The target is the PTS EIIA type-1 domain of the glucoside-specific EIICBA component from Staphylococcus aureus.

Target sequence: DQVFAGKMMGDGVGFIPEKGEIVAPFDGTVKTIFPTKHAIGLESESGVEVLIHIGIDTVKLNGEGFESLINVDEKVTQGQPLMKVNLAYLKAHAPSIVTPMIITN

Starting antibody Fv, with VH and VL each numbered sequentially: VH: QVQLQQSGPRLVRPSQTLSLTCAISGDSISKSFRSWSWIRQSPSRGLEWLGRTLYLFEPYDDYAVSVKSRITVNPDTSRNQFTLQLNSVTPEDTALYYCARGPEGVVFFGNVFAYWGQGTLVTVSS VL: QSALTQPASVSGSPGQSITISCTGTSSDGGKMTGVSWYQQHPDKAPKVLLYEAKKLLSGVSSRFSGSKSGNTASLTISGLQAEDQADYHCSSEFGDQPLVFGGGTKLTVL

A model of the two together, with the target as the first chain:
């Protein structure tokens, strides 16, 4: 049960994924997926841009532990799974699984 | 506003390393959600994107396939600049070299380059 | 040369409309994503006009418009003016290339 328990505030919020999935926080469009899959950019229907950075120092995992469920330019609905995340792997190889969610505009 | 100022040699011998520097004012190399690229232009090949560096909680680099084995783009946070190093140059590397800042926001991996350096014409010849 | 093909030149008279194409070709079925268009006057760096195929950058004249269908993007310039004489470049993510520019198109205003 992936829950965005935090709330968006100014520069963003951090959350801890409980169930190896990152889900869409709103209806919108996928704008970017990092080649290393640790970060996803979205734009809401109202034009709010959000970047989700999965874990800390996770670019160094070079895509290991991540499986994308979406493509760039795909429309998504709130709650739709975007990325499968191997939480055990991330906990073992990254300093934190805290996942910042930042408004970029 | 954002300005990019290039420096570096204009003549490089074949097999040597081409090194150029791009100094940034009005922005910071260490800020997230923007990228810093090198792009070159020649009459025979047109515009070619070479590579970029960016910071998103951590440094990240990405390079064009054609030069990936020879290129490094390095940020320098202390001097607020970034550099291009292109190893083992040949005359085919003769070009006008630009640095450029990519887009801001969630699409910072995009190809919207609104800020460009003044250009440096580099000749590779013996 | 480039995976993005543009005509080498186009021409038009003041007041007319012209269209410049940018077509991605790839044996592996690559797709163009994030198309941008640039105007470049002699001895100047390129200036971005459009992004995401059809979105105008702030401050750019609405005489410039863009579209994309499949792997072909188009830049249309309506109401041609003398200052539109320049080189025009498209760019896109394409295939295994993170960022590719087209070969460029020289526009002559007659």
């Amino acid at each position: 049960d992936q829950v965005f328990a935090g709330k968006m505030m100014g520069d963003g919020v951090g959350f801890i994924p409980e169930k190896g999935e990152i889900v869409a926080p709103f209806d919108g469009t996928v704008k970017t997926i990092f080649p290393t899959k640790h970060a996803i950019g979205l734009e809401s229907e109202s034009g709010v841009e959000v970047l989700i950075h999965i874990g800390i120092d996770t670019v160094k995992l070079n895509g290991e532990g991540f499986e994308s469920l979406i493509n760039v330019d795909e429309k998504v609905t709130q709650g739709q799974p975007l990325m499968k995340v191997n939480l055990a792997y991330l906990k073992a190889h990254a300093p934190s699984i805290v996942t910042p969610m930042i408004i970029t505009n | 506003q954002v300005q990019l100022q290039q420096s570096g040699p204009r003549l490089v011998r074949p097999s040597q390393t081409l090194s150029l520097t791009c100094a940034i004012s009005g922005d910071s190399i260490s800020k997230s959600f923007r990228s810093w690229s090198w792009i070159r232009q020649s009459p025979s090949r047109g515009l070619e994107w070479l590579g970029r560096t960016l910071y998103l909680f951590e440094p990240y680099d990405d390079y064009a396939v054609s030069v990936k084995s020879r290129i490094t783009v390095n940020p320098d946070t202390s001097r607020n600049q970034f550099t291009l190093q292109l190893n083992s140059v040949t005359p085919e590397d003769t070009a006008l070299y630009y640095c450029a800042r990519g887009p801001e926001g969630v699409v910072f991996f995009g190809n919207v380059f609104a800020y460009w350096g003044q250009g440096t014409l580099v000749t590779v010849s013996s | 040369q480039s995976a993005l093909t543009q005509p080498a030149s186009v021409s038009g008279s003041p007041g007319q409309s012209i269209t410049i194409s940018c077509t991605g070709t790839s044996s592996d079925g690559g797709k163009m994503t994030g198309v941008s268009w640039y105007q470049q006057h002699p001895d100047k760096a390129p200036k971005v006009l459009l992004y995401e195929a059809k979105k105008l950058l702030s401050g750019v004249s609405s005489r410039f418009s863009g579209s994309k269908s499949g792997n072909t993007a188009s830049l249309t310039i309506s109401g041609l003016q003398a200052e539109d004489q320049a080189d025009y470049h498209c760019s896109s993510e394409f295939g295994d290339q993170p960022l590719v520019f087209g070969g460029g198109t020289k526009l002559t205003v007659l």

All structures and outcomes here are computed predictions, not assay results.

The first round tries VH Val106Ile + Phe109Ala + VL Lys54Ser. VH Val106 rests against target Lys31, Gly41, Glu49 and Leu51, VH Phe109 covers target Phe34 and Pro35, and VL Lys54 has no steady partner. Predicted binding falls relative to the start. No reliable pose emerges, so contacts cannot explain why.

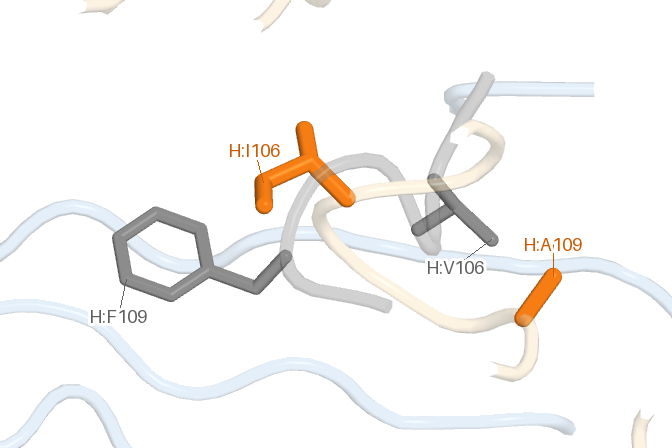
VH Val106Ile + Phe109Ala are overlaid on the new pose, old side chains gray and new orange, with no target residue (otherwise blue) in range. In every panel, a dashed line is a polar contact in that particular model; the discussion ignores those that don't recur across predictions.

Round two applies VH Phe57Leu + Glu58Asp + Glu104Lys + Val106Ile to the start. VH Phe57 touches target His53, Pro100 and Ile102, VH Glu58 hydrogen-bonds to the backbone of target Asp57 and Val59, and VH Glu104 lacks a partner. The result is predicted to be a far better binder and is carried forward. VH Asp58 bonds to target His53 and VH Ile106 reaches target Leu42 and Glu43, though the salt bridge from VL Glu52 to target Lys31 disappears. Fuller packing by isoleucine may help, but no swap is isolated.

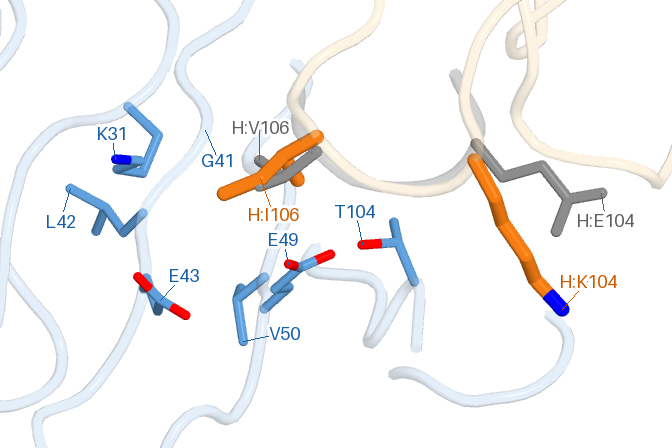
VH Val106Ile + Glu104Lys appear with target Lys31, Leu42, Glu43 and Glu49.

Round three makes VH Leu54Tyr + Val107Gln + Phe108Met + Phe109Arg, replacing residues gathered around target Thr32, Phe34 and Pro35. On this prediction, binding would be weaker. VH Arg109 retains only target Pro35, suggesting that a charged side chain covers this nonpolar patch less well.

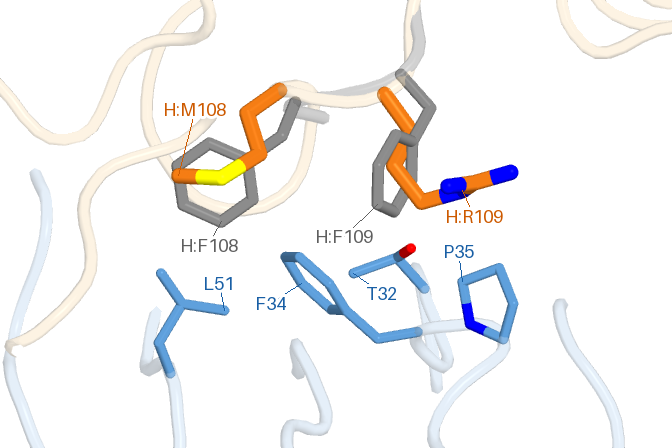
VH Phe109Arg + Phe108Met appear with target Thr32, Phe34 and Pro35.

Round four tries VH Asp58Glu + Ile106Val + Phe108Ile, at residues touching target His53, Lys31 and Phe34 respectively. The computed effect is to leave binding about as it is, and the swaps are not kept. VH Glu58 gains a bond to target His38, while VH Val106 loses target Leu42 and Glu43, so gains and losses may cancel.

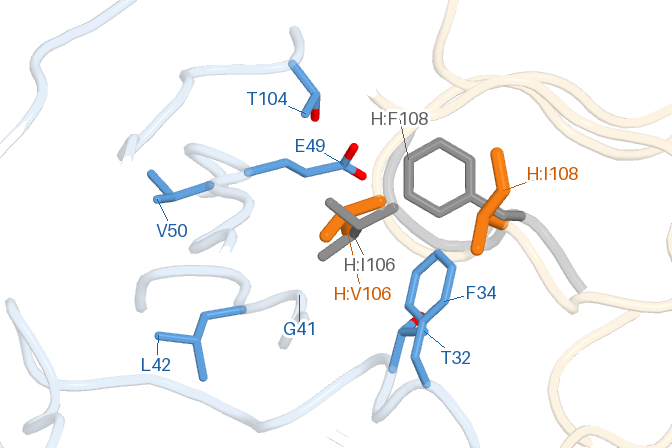
VH Ile106Val + Phe108Ile appear with target Phe34, Gly41 and Glu49.

In round five, VH Leu57Tyr + Asp58Glu + Phe109Ala alters both neighbours at target His53 and the ring over target Phe34. Predicted binding drops below the best design so far. The pose shifts, and although VH Tyr57 adds target Phe4 and Ile102, VH Ala109 leaves target Phe34 and Pro35, perhaps the greater cost.

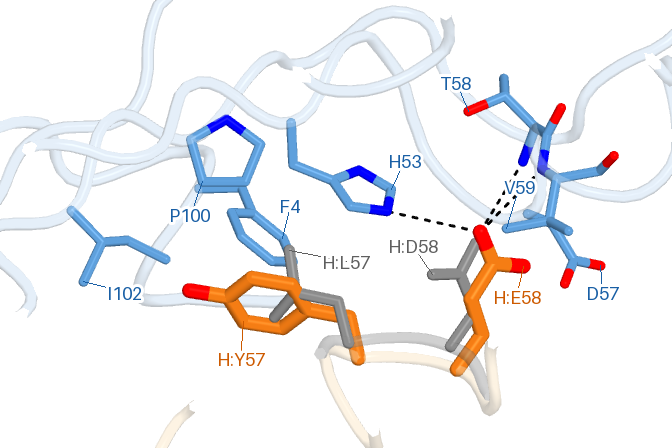
VH Asp58Glu + Leu57Tyr appear with target Phe4, His53 and Val59.

Round six makes VH Leu56Ile + Val107Ser + Phe108Ile. The leucine lies against target Phe34 and Leu51, the valine grazes target Thr32, and the phenylalanine meets target Phe34. Against the best design so far, this is predicted to give a better binder, and it is carried forward. Both isoleucines preserve their predecessors' contacts, VH Phe33 and Ile106 gain target Leu51, and the VL Glu52 salt bridge returns. The new side chains may let the loops settle more snugly.

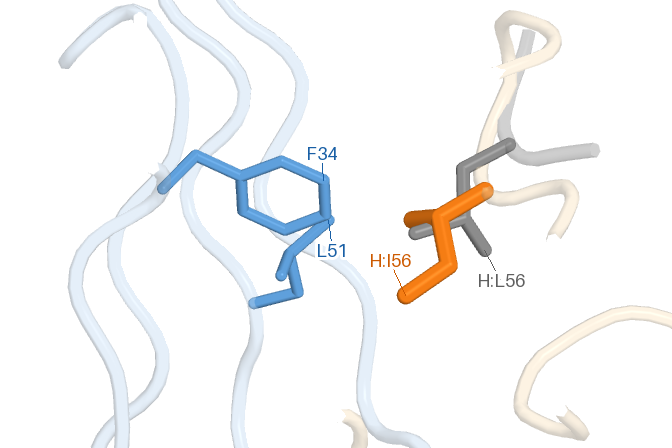
VH Leu56Ile appears with target Phe34 and Leu51.

Round seven tries VH Ile29Val + Phe33Leu + Phe109Gly. VH Ile29 has no steady contact, VH Phe33 lies on target Leu51 and Thr104, and VH Phe109 covers target Phe34 and Pro35. Modelled binding would be far weaker. VH Leu33 loses target Leu51 and VH Gly109 holds nothing, so reduced hydrophobic burial is a likely cause.

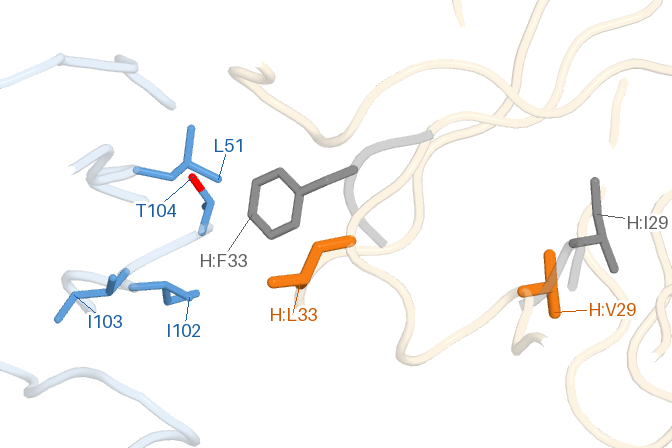
VH Phe33Leu + Ile29Val appear with target Leu51, Ile102 and Thr104.

Round eight, VH Phe33Asn + Leu57Phe + Pro59Val, changes the ring on target Leu51, the leucine on target His53, Pro100 and Ile102, and an unengaged proline. The predicted effect is to weaken binding. VH Phe57 trades target Ile102 for Ile56, and VH Asn33 loses contact, plausibly being too short and polar.

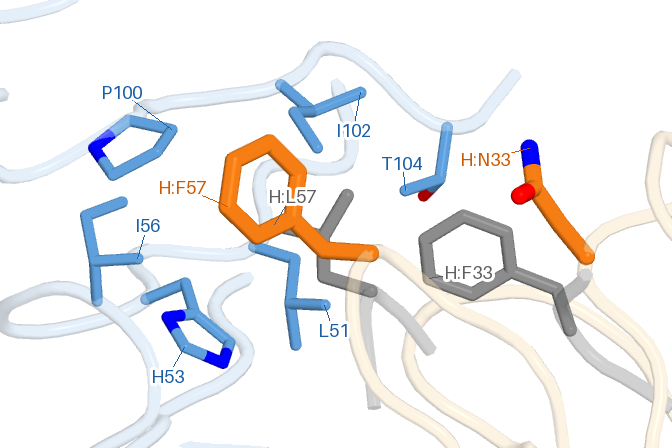
VH Leu57Phe + Phe33Asn appear with target Leu51, His53 and Pro100.

Round nine makes VH Ile29Val + Asp58Glu + Lys104Glu. Only the aspartate has steady contacts, bonding to target His53 and touching target Val59. Predicted binding rises, making this the best design so far. VH Glu58 keeps that bond and adds others to the backbone of target Thr58 and Val59. Its longer reach may outweigh repulsion from target Asp57, although the same swap brings no net gain in rounds four and five.

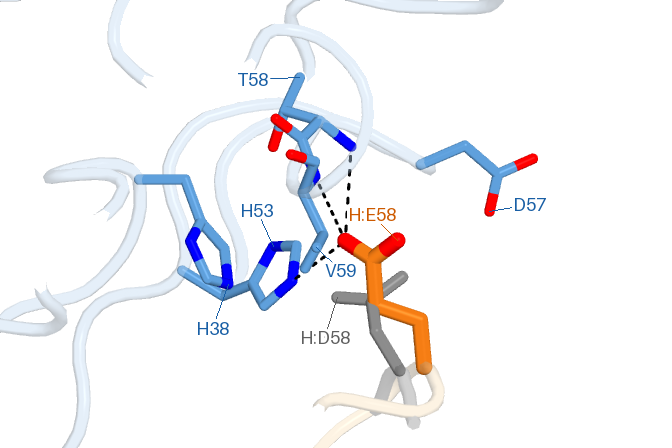
VH Asp58Glu appears with target His53, Asp57, Thr58 and Val59.

Round ten tries VH Leu57Tyr + Ile108Val + Phe109Gly, where the leucine meets target His53, Pro100 and Ile102 and the others meet target Phe34. A far poorer binder is predicted. VH Tyr57 exchanges target Ile102 for Met9 and Ile56, VH Val108 only brushes target Phe34, and VH Gly109 disengages. Uncovering that target ring probably contributes.

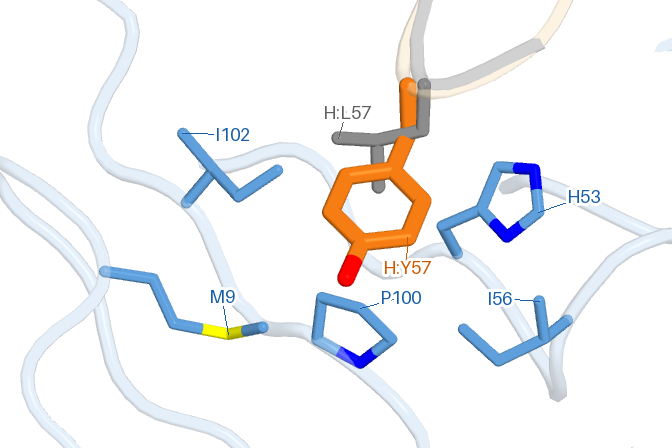
VH Leu57Tyr appears with target Met9, His53, Ile56 and Pro100.

Round eleven, VH Leu57Gln + Glu58Arg + Ile106Arg, changes partners of target Pro100, His53 and Lys31 respectively. On this prediction, binding would be much weaker. There is no dependable pose to inspect, but arginine cannot accept hydrogen bonds as glutamate does, and at VH 106 it might repel target Lys31.

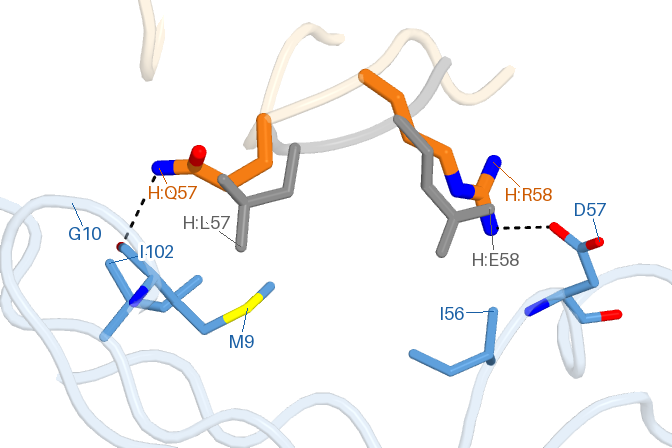
VH Glu58Arg + Leu57Gln are overlaid on the new pose with target Met9, Ile56 and Asp57.

Round twelve makes VH Glu58Thr + Ser107Gln + Phe109Thr, at residues that respectively bond to target His53, graze Lys31, and cover Phe34 and Pro35. The computed effect is to weaken binding greatly. VH Gln107 rests on target Lys31 and VH Thr109 adds a bond to target Thr32, but VH Thr58 merely skims target Asp57. Losing the glutamate's hydrogen bonds probably outweighs the gains.

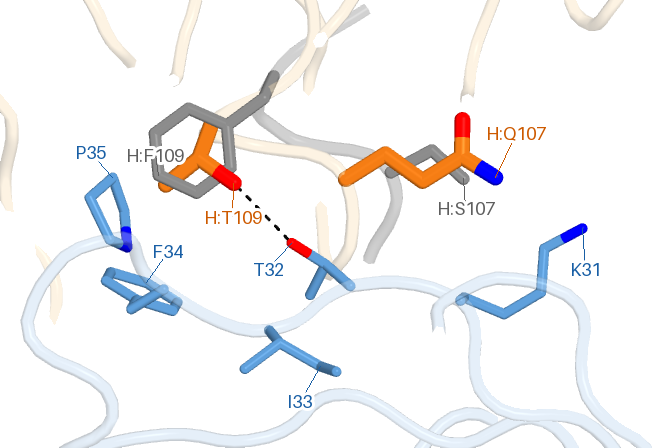
VH Phe109Thr + Ser107Gln appear with target Lys31, Thr32 and Phe34.

Round thirteen tries VH Ile108Val + Phe109Ala + VL Glu93Leu. Both VH residues lie on target Phe34, while the VL glutamate is unengaged. Predicted binding stays roughly level, and the best design so far stands. The smaller VH residues only brush the target, but VL Leu93 finds target Val72, and VH Ser32, Phe33 and Tyr55 gain target Met9, which may compensate.

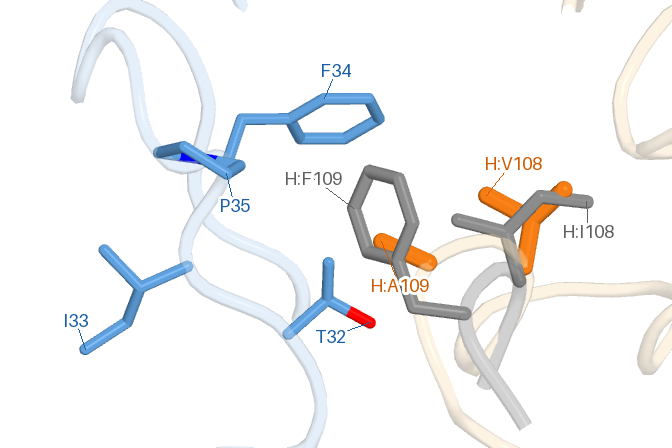
VH Phe109Ala + Ile108Val appear with target Thr32, Phe34 and Pro35.

Round fourteen, VH Phe33Leu + Ser35Ala + Leu57Ser, changes the ring on target Leu51, a serine without contacts, and the leucine on target His53, Pro100 and Ile102. This is predicted to leave a much poorer binder. VH Leu33 keeps only target Thr104 and VH Ser57 only target His53, again suggesting lost nonpolar packing.

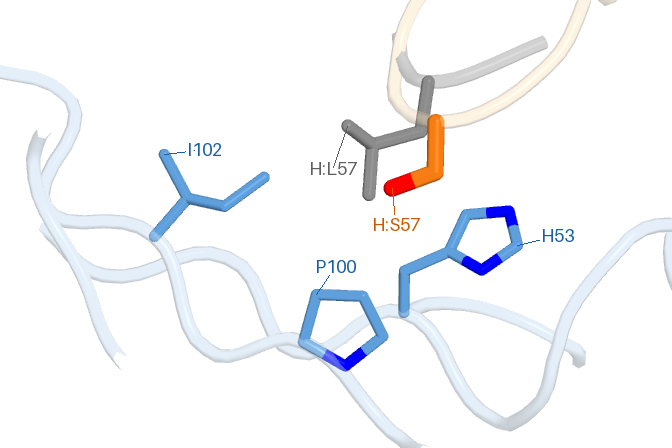
VH Leu57Ser appears with target His53, Pro100 and Ile102.

Round fifteen makes VH Phe33Ile + Glu58His + Gly105Lys + Ile106Gln. The phenylalanine and isoleucine share target Leu51, the glutamate bonds to target His53, and the glycine skims target Glu49. Modelled binding would be far weaker. The pose is too uncertain to assign a cause.

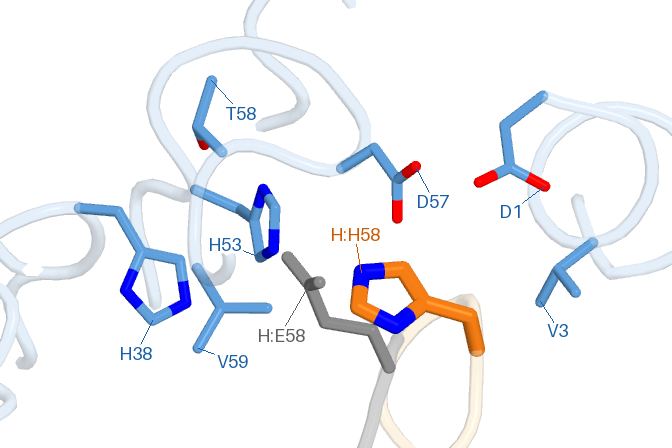
VH Glu58His appears with target His38, His53 and Asp57.

Round sixteen tries VH Phe33Glu + Glu58Leu + Ser107Tyr, at residues facing target Leu51, His53 and Lys31 respectively. The predicted effect is to weaken binding sharply. No trustworthy pose results, though charge on a nonpolar patch and leucine at a hydrogen-bonding site are plausible mismatches.

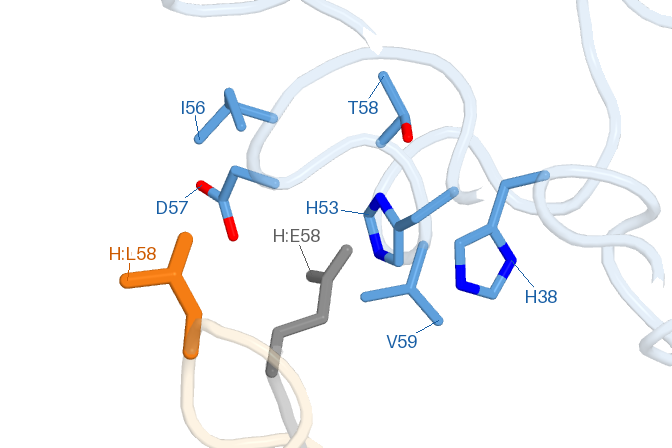
VH Glu58Leu appears with target His53, Thr58 and Val59.

In round seventeen, VH Phe33Leu + Ile106Val + Phe109Gly alters partners of target Leu51 and the ring over target Phe34 and Pro35. Predicted binding falls far below the best design so far. VH Leu33 and Val106 both lose target Leu51, and VH Gly109 scarcely reaches target Phe34, so both patches are probably underfilled.

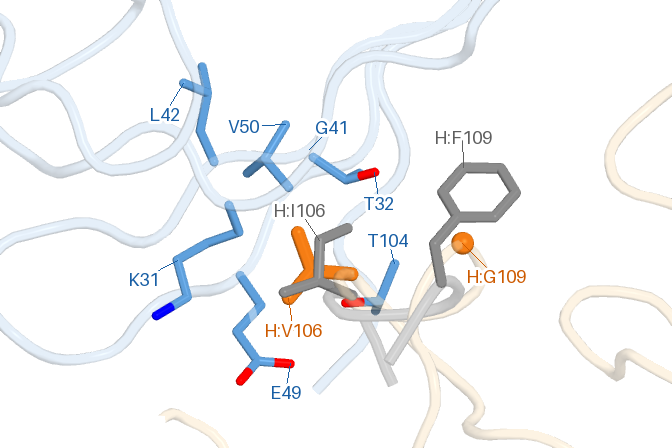
VH Ile106Val + Phe109Gly appear with target Lys31, Thr32 and Glu49.

Round eighteen makes VH Glu58Asn + Pro59Tyr + Gly105Lys + Phe109Leu. The glutamate bonds to target His53, the proline and glycine graze target Val59 and Glu49, and the phenylalanine covers target Phe34. A far poorer binder is predicted. Without a reliable pose contacts explain nothing, though replacing proline and glycine could reshape the loops.

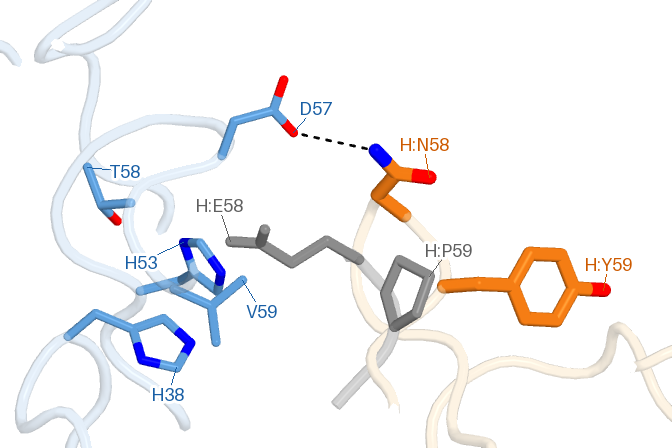
VH Glu58Asn + Pro59Tyr appear with target His53, Asp57 and Val59.

The overall best design comes from round nine and is predicted to bind far better than the start, with a confidently modelled interface. Its net changes are VH Ile29Val + Leu56Ile + Phe57Leu + Val106Ile + Val107Ser + Phe108Ile.

Final sequence: VH: QVQLQQSGPRLVRPSQTLSLTCAISGDSVSKSFRSWSWIRQSPSRGLEWLGRTLYILEPYDDYAVSVKSRITVNPDTSRNQFTLQLNSVTPEDTALYYCARGPEGISIFGNVFAYWGQGTLVTVSS VL: QSALTQPASVSGSPGQSITISCTGTSSDGGKMTGVSWYQQHPDKAPKVLLYEAKKLLSGVSSRFSGSKSGNTASLTISGLQAEDQADYHCSSEFGDQPLVFGGGTKLTVL

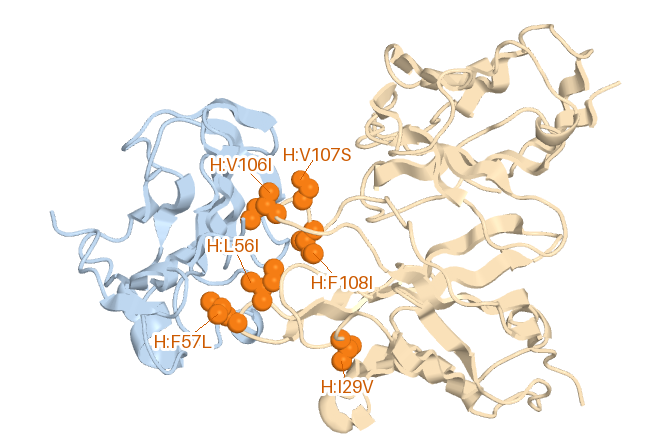
The final complex shows the target in pale blue, the binder in pale orange, and side chains that differ from the start as orange spheres.

For this target, the predictions favor a largely hydrophobic VH surface with an acidic anchor, although swaps made together leave each preference an inference. Target Phe34 is best surrounded by aliphatic residues at VH 54, 56 and 108 and rings at VH 60 and 109, which also cover target Pro35. Target Leu51 suits phenylalanine at VH 33 and isoleucine at VH 56 and 106, while target His53, Pro100 and Ile102 suit leucine at VH 57. The anchor is a carboxylate at VH 58, where glutamate can bond to both target His53 and the backbone of target Thr58 and Val59.

The predictions disfavor combinations that remove this carboxylate, shrink VH Phe33, or put polar or charged side chains at VH 33, 57 or 106. Glycine at VH 109 is also best avoided, and alanine there breaks even only alongside new packing elsewhere.